Mutating a nanobody against a bacterial YCII-related protein

The target is a bacterial YCII-related domain-containing protein, possibly just one domain of it: MYLFLVNYKKPLEEVEKNLEAHRAYLDKYYSLKKFIFSGRRNPRTGGCILCNASNEAEVKAIIKEDPFYFKGIADYEILDISLTKYAAGFEKFL

The starting nanobody, numbered sequentially along its chain, is: QVQLVESGGGSVQAGGSLRLSCAASGYSLSTYDIGWFRQAPGKEREGVAALFTATGGTYYADSVKGRFTVSLDNAKNTVYLQMNSLKPEDTALYYCAAWDLDSEGPGAEENADYWGQGTQVTVSA

The two are predicted to dock like this:
């Protein structure tokens, strides 16, 4: 299980210009059942994405498709997480 | 070393189609991300399409979405840009570029490992 911290490198104006393309990217990987959730952080310095992927190579390939990443709008920090506990019902995302 | 050679440019009437080719020699394009860029007279160069070969994913600029399609033919080591429903605004010099899969990809033009020479597309009203 991988948690992405998406950290903006450009002003919010540039982020907003690319939000529609970024959301289309998110929708693709939700439909492929790779993304479980995504959200905007407070304060608005970036976002996060929870990704169920098999390995780091797959994760890097998924990240490269994000317009925020390949246009240099944001950097990604990747946390590799071994789940130890979770709420009932979360199993359907595993 | 990879060498990229574009072809397929030319003149066409509005509403017409062209297919651009980006043929590579040296290394297989399947180990690179590929971007198509264009530069119209008096304008800055812009990215119009990308192919992320590790996933088969694609990107299109809003101005060409639904009209342009990028594809890779591994056997011919060639990337194509199919351009349909062409408009006068599509008139430009079109370039292909390649990024190693370990690099940050098509958005960083200055970091492209290889560029083609460009092919001219002219769309008449």

All structures and binding outcomes here are model predictions, not measurements.

The first step is D33W, in CDR1, where the binder's Asp33 forms a salt bridge with target Lys64. The variant ranks far worse than the start and has no reliable predicted pose. Tryptophan is bulky and neutral, so it probably costs the charge pairing and may crowd the site.

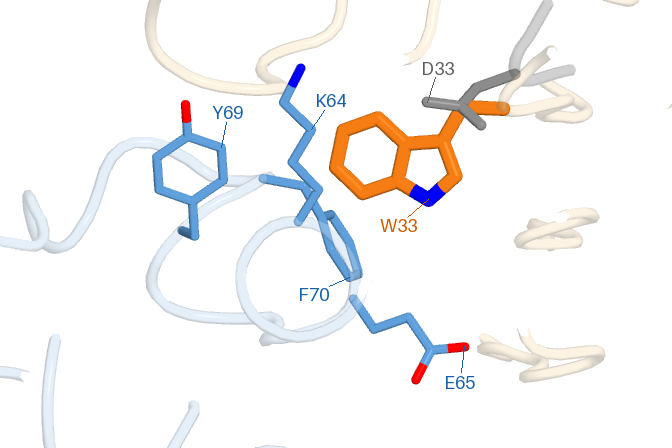
D33W, with the old side chain in gray, the new one in orange, and target Lys64, Glu65, Tyr69 and Phe70 in blue. Throughout, dashed lines are the polar contacts of just the one model drawn; some don't hold up in repeat predictions, and the text doesn't count them.

The next step pairs G57N with Y59F in CDR2. Gly57 only grazes target Lys28 and Glu65, while Tyr59 packs against target Phe70 and Lys71 and hydrogen-bonds to the latter. The pair is computed to be strongly unfavorable. With no dependable pose to inspect, the effect of adding a side chain at 57 cannot be separated from that of removing the hydroxyl at 59.

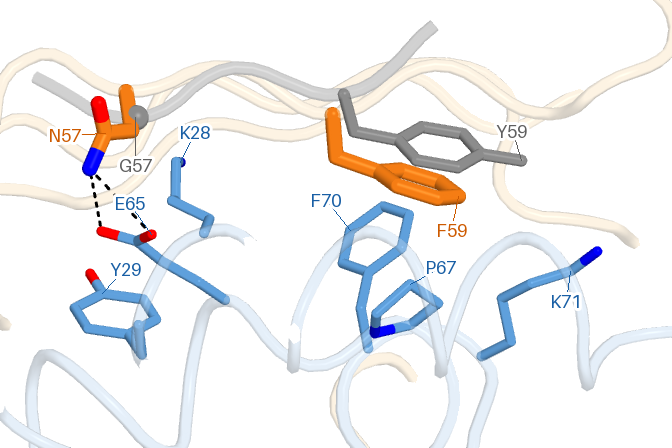
G57N and Y59F, with target Lys28, Glu65, Phe70 and Lys71.

G105H changes a CDR3 glycine that has no consistent contact with the target. This design ranks better and becomes the current lead. His105 lies against target Tyr69 and Gly72, hydrogen-bonding to the Tyr69 backbone and to Asp75. The binder's Pro106 now packs against target Lys64, Tyr69 and Phe70, although its Ser103 gives up a backbone hydrogen bond to Lys64. A ring that offers both a flat face and polar atoms seems to suit this patch and may help seat the loop.

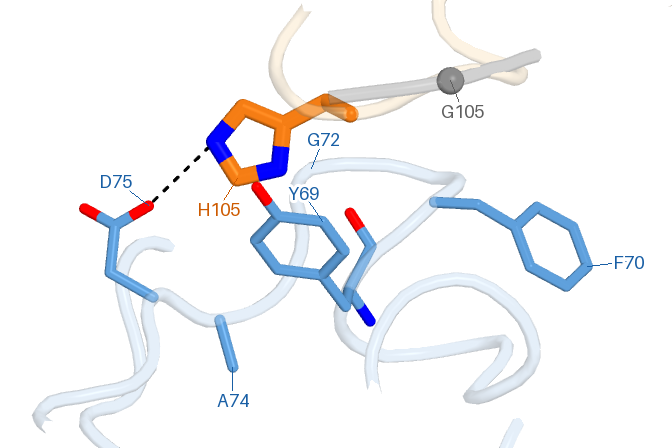
G105H near target Tyr69, Gly72 and Asp75, with the old binder superimposed on the new pose.

G57R and Y59N come next. Gly57 still has little contact, and Tyr59 rests on target Pro67, Phe70 and Lys71, with its hydrogen bond to Lys71. The result ranks worse than the current lead. Arg57 packs and forms a salt bridge with target Glu65, but sits near the like charge of Lys28. Asn59 reaches only Phe70, and the binder's Thr55 loses its contacts with target Ala61 and Glu65. The new salt bridge apparently cannot make up for these costs.

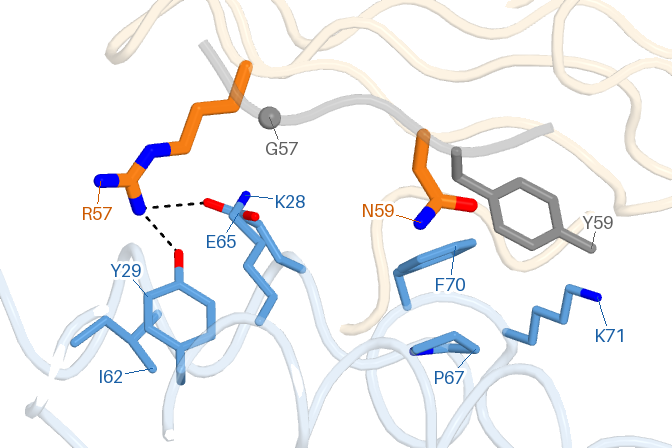
G57R and Y59N, with target Lys28, Glu65, Pro67, Phe70 and Lys71.

Another step combines D33H, at the salt bridge to target Lys64, with D100F, at a CDR3 aspartate that just brushes the same lysine. The prediction is strongly unfavorable, and no trustworthy pose emerges. Removing acidic side chains around a positive charge is a plausible cause, though either mutation could contribute.

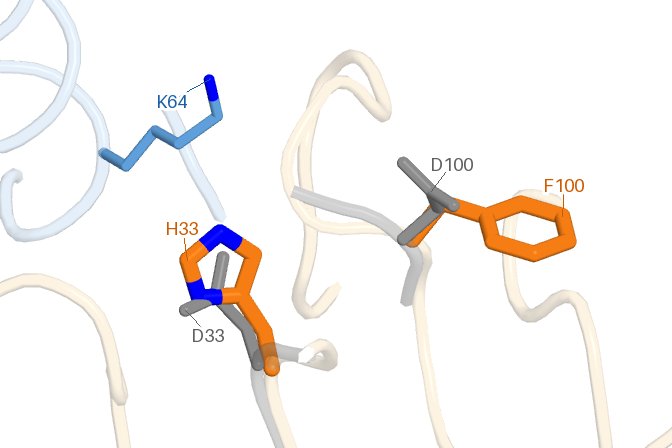
D33H and D100F beside target Lys64.

H105Y and A108V both alter CDR3. His105 contacts target Tyr69, Gly72 and Asp75, and Ala108 makes a backbone-to-backbone hydrogen bond with target Phe70. The pair is computed to be favorable, and both mutations enter the current lead. Tyr105 keeps the packing on Tyr69 and Gly72 and hydrogen-bonds to target Lys9 and Asp75, though no longer to the Tyr69 backbone. Val108 retains the backbone bond and adds packing against target Lys71. Either the longer polar reach or the added nonpolar surface could explain the gain.

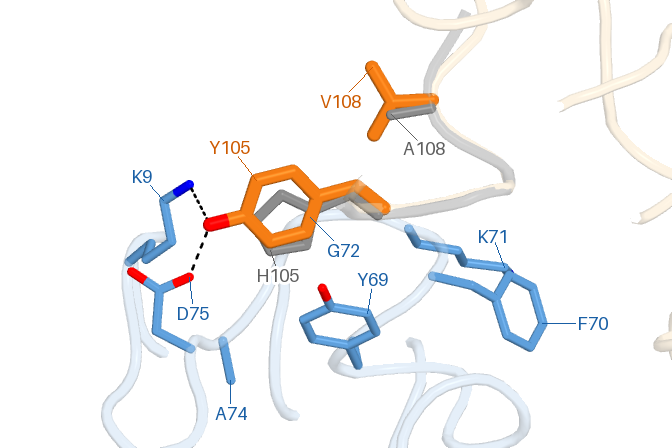
H105Y and A108V, with target Lys9, Tyr69, Phe70, Lys71 and Asp75.

D33S is then tried with Y105T, replacing the binder's partner for target Lys64 and its ring against target Tyr69 and Gly72. This variant ranks far worse and cannot be placed with confidence. Both new residues can hydrogen-bond, but serine lacks the charge and threonine the ring, and either loss may matter.

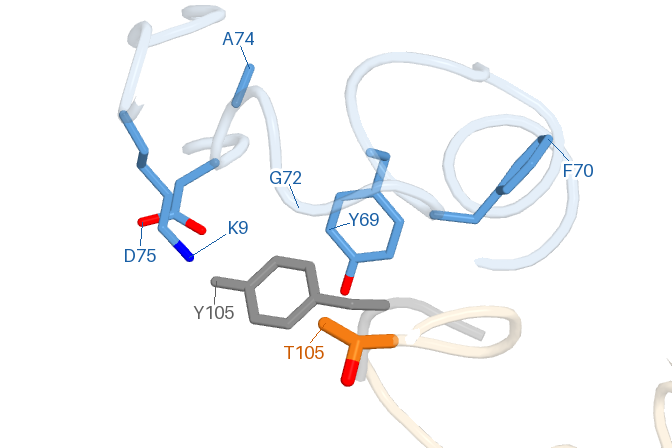
Y105T, with target Lys9, Tyr69, Gly72 and Asp75.

The following step makes T55G and G107F. Thr55 packs against target Ala61 and hydrogen-bonds to Glu65, while Gly107 bonds backbone to backbone with target Phe70. Together the mutations are computed to be strongly unfavorable. Gly55 hardly reaches its former partners, although the binder's Gly57 backbone picks up a bond to Glu65. Phe107 packs against Phe70, but neither it nor the binder's Val108 keeps the backbone bond there, and the binder's Tyr59 leaves target Pro67. Loosening both CDR2 and CDR3 probably outweighs the new contacts.

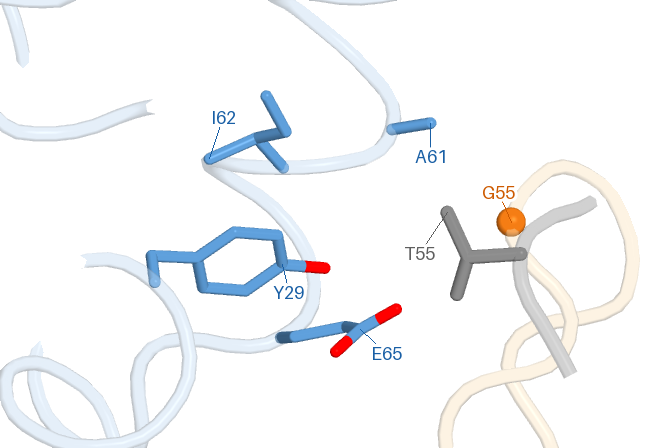
T55G, with target Tyr29, Ala61, Ile62 and Glu65.

G107Y, on its own, changes the same glycine bonded to the target's Phe70 backbone. The ranking is essentially unchanged, so the current lead keeps glycine. Tyr107 preserves that bond and packs against target Phe70 and Lys71. The binder's Tyr105 gains packing with target Lys9, and its Asp62 is no longer near the like charge of target Glu20. However, Val108 loses its backbone bond and Tyr59 its contact with target Pro67. Gains and losses appear to cancel.

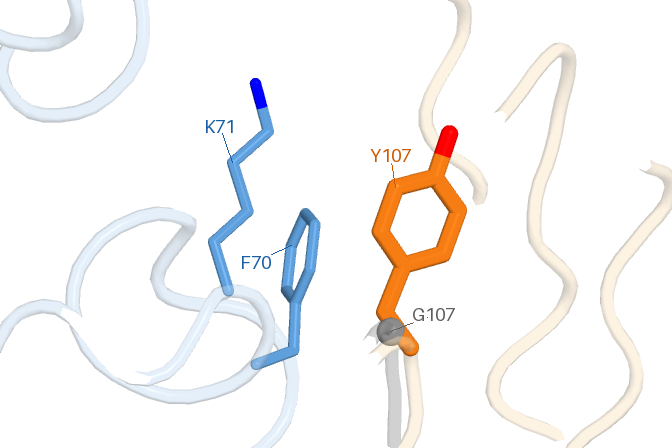
G107Y beside target Phe70 and Lys71.

Y105N is paired with E110G. Tyr105 packs against target Tyr69 and Gly72 and bonds to Lys9 and Asp75, whereas Glu110 has no lasting target contact. The design ranks far worse, with no reliable pose. Asparagine may be too small to replace the ring, but a glycine at 110 could also make CDR3 more flexible.

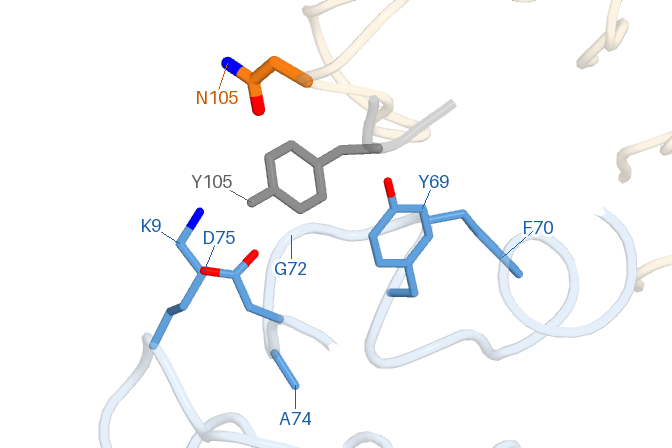
Y105N near target Lys9, Tyr69 and Asp75, with the variant superimposed on the earlier design's pose.

E104P and Y105G change that same tyrosine and its neighbor Glu104, which only skims target Tyr69. The computed effect is strongly unfavorable. Pro104 packs against Tyr69, but Gly105 merely grazes target Lys64, and the binder's Pro106 loses its packing on Lys64, Tyr69 and Phe70. The backbones of binder Asp100 and Ser103 bond to Lys64 instead. This largely reverses the changes seen with G105H, suggesting that a ring at 105 helps position Pro106.

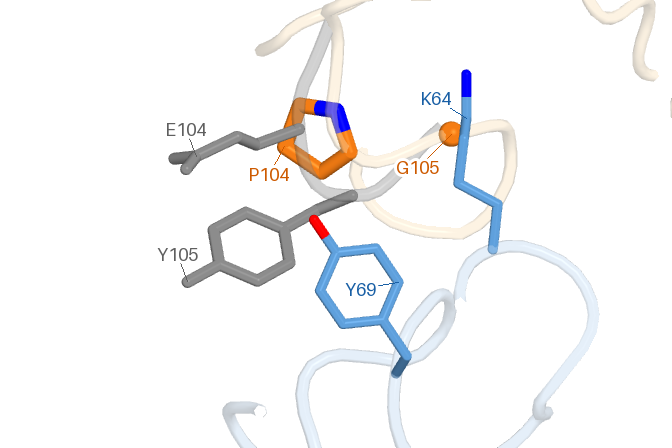
E104P and Y105G near target Lys64 and Tyr69, with the old binder superimposed on the new pose.

F52I replaces a CDR2 phenylalanine that packs against target Lys64, Glu65 and Phe70. This single mutation ranks far worse and leaves the pose uncertain. Isoleucine is also hydrophobic, so shape is the likely issue: a short, branched side chain may not cover the surface that a flat ring does.

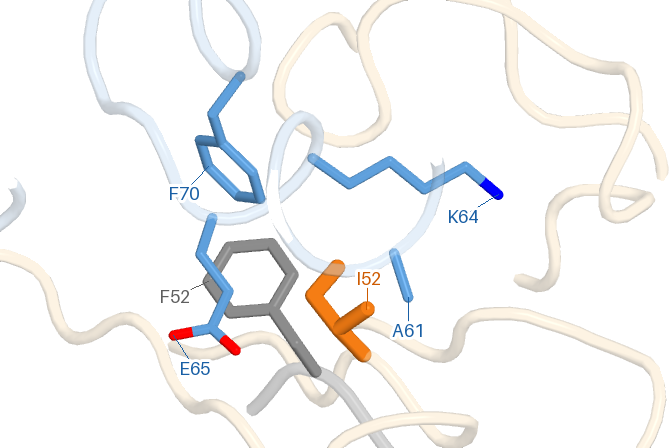
F52I, with target Ala61, Lys64, Glu65 and Phe70.

F52G and Y59R together replace the CDR2 rings that both lean on target Phe70, with Tyr59 also contacting Pro67 and Lys71. The outcome is computed to be strongly unfavorable, again without a credible pose. Glycine removes the packing surface at 52, and arginine would bring positive charge near Lys71. Either could be responsible.

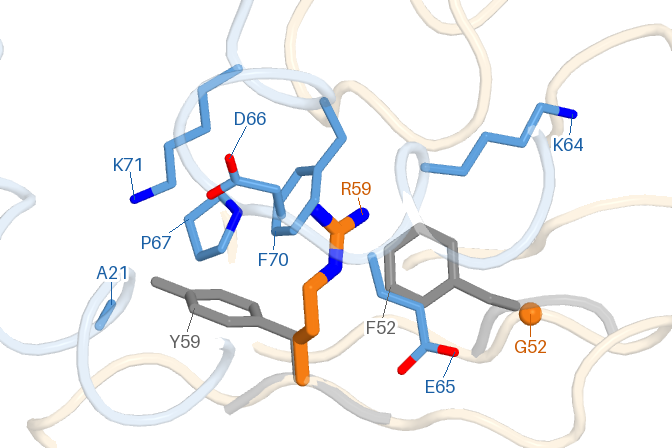
F52G and Y59R near target Lys64, Pro67, Phe70 and Lys71, with the variant superimposed on the earlier design's pose.

Y59F now returns alongside Y105H. Tyr59 packs against target Pro67, Phe70 and Lys71 and bonds to Lys71, while Tyr105 packs against target Tyr69 and Gly72 and bonds to Lys9 and Asp75. The combination ranks better and becomes the current lead, retaining Val108. Phe59 keeps the packing without the hydrogen bond. His105 trades the Lys9 bond for one to the Tyr69 backbone, keeps the other contacts and adds packing against Asp75. The binder's Asp62 also moves clear of target Glu20. Neither mutation can take sole credit, but the hydroxyl at 59 looks dispensable here, which casts suspicion on G57N in the second step.

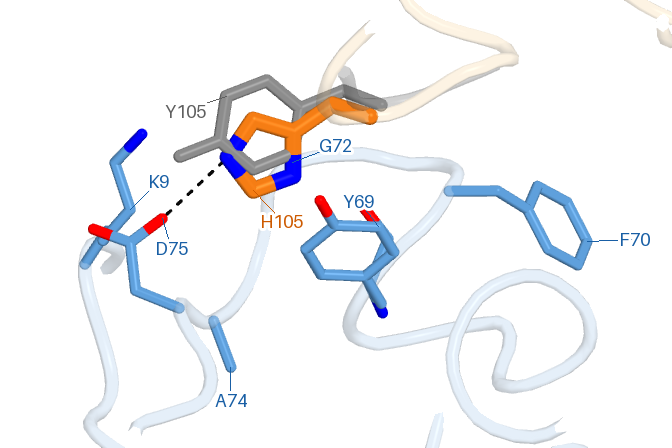
Y105H, with target Lys9, Tyr69, Gly72 and Asp75.

Next come F52W and G107F. Phe52 sits against target Lys64, Glu65 and Phe70, and Gly107 bonds to the Phe70 backbone. The variant ranks worse than the current lead. Trp52 keeps the same partners, and Phe107 packs against Phe70, but the backbone bonds from binder positions 107 and 108 disappear, as they did with G107F before. The binder's Pro106 also loses target Phe70, and its Phe59 loses target Pro67. Disturbed CDR3 pairing is a likely cost, though the larger ring at 52 may contribute.

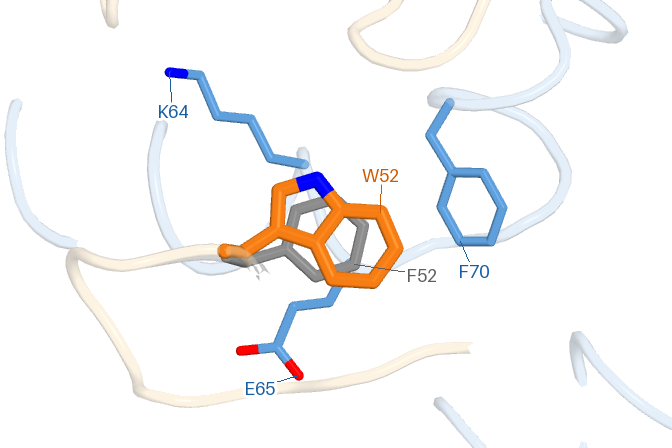
F52W, with target Lys64, Glu65 and Phe70.

T55D is combined with L101F. Thr55 contacts target Ala61 and Glu65, and the Leu101 backbone hydrogen-bonds to target Lys64. These mutations are computed to be strongly unfavorable. Asp55 forms a salt bridge with target Lys28 and a hydrogen bond to Tyr29, but loses the threonine's contacts and lies near the negative Glu65. Phe101 keeps its backbone bond, while the binder's Gly107 loses its bond to target Phe70. Charge repulsion and weaker loop pairing plausibly outweigh the gains.

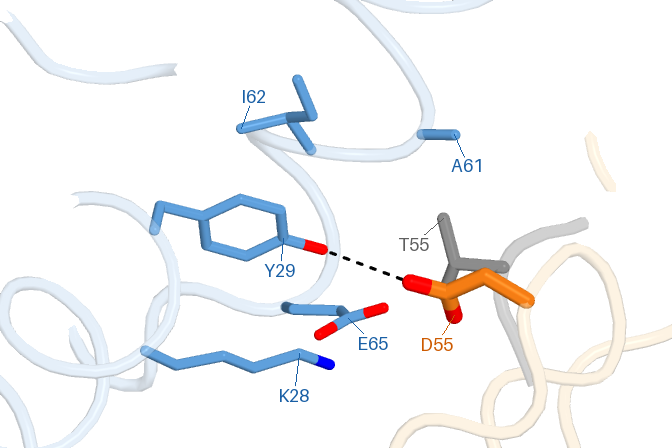
T55D, with target Lys28, Tyr29, Ala61 and Glu65.

The best design overall carries Y59F, G105H and A108V. It ranks far better than the start, and its predicted interface is moderately confident. Its sequence is: QVQLVESGGGSVQAGGSLRLSCAASGYSLSTYDIGWFRQAPGKEREGVAALFTATGGTFYADSVKGRFTVSLDNAKNTVYLQMNSLKPEDTALYYCAAWDLDSEHPGVEENADYWGQGTQVTVSA

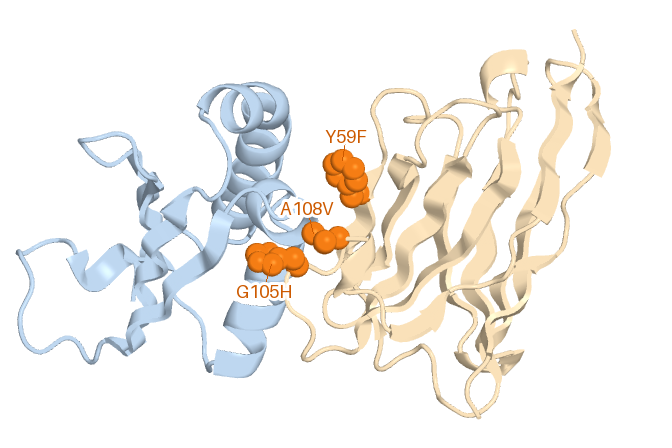
The final complex, with the target in pale blue, the binder in pale orange and side chains that differ from the start as orange spheres.

The predictions favor a binder that grips the target's largely helical stretch from Ala61 to Lys71 and reaches on to Gly72 and Asp75. They favor aspartate at binder position 33 to pair with target Lys64, and aromatic rings at 52 and 59 around target Phe70, with phenylalanine at both in the best design. Binder Thr55 supplies a small, neutral hydrogen-bonding partner for target Glu65.

In CDR3, the predictions favor a polar ring at 105, histidine or tyrosine, that covers target Tyr69 and bonds to Asp75, with binder Pro106 packed alongside. The binder's backbone should stay bonded to target Lys64 at 101 and to Phe70 at 107 and 108. Glycine suffices at 107, and valine at 108 adds contact with target Lys71.

The models disfavor losing the charge at 33 or the rings at 52, 59 and 105, placing charged side chains at 55 or 57 between target Lys28 and Glu65, and adding bulk that breaks the backbone pairing with Phe70. Much of this evidence comes from paired mutations, so the cautions are firmest for D33W and F52I, each tested alone.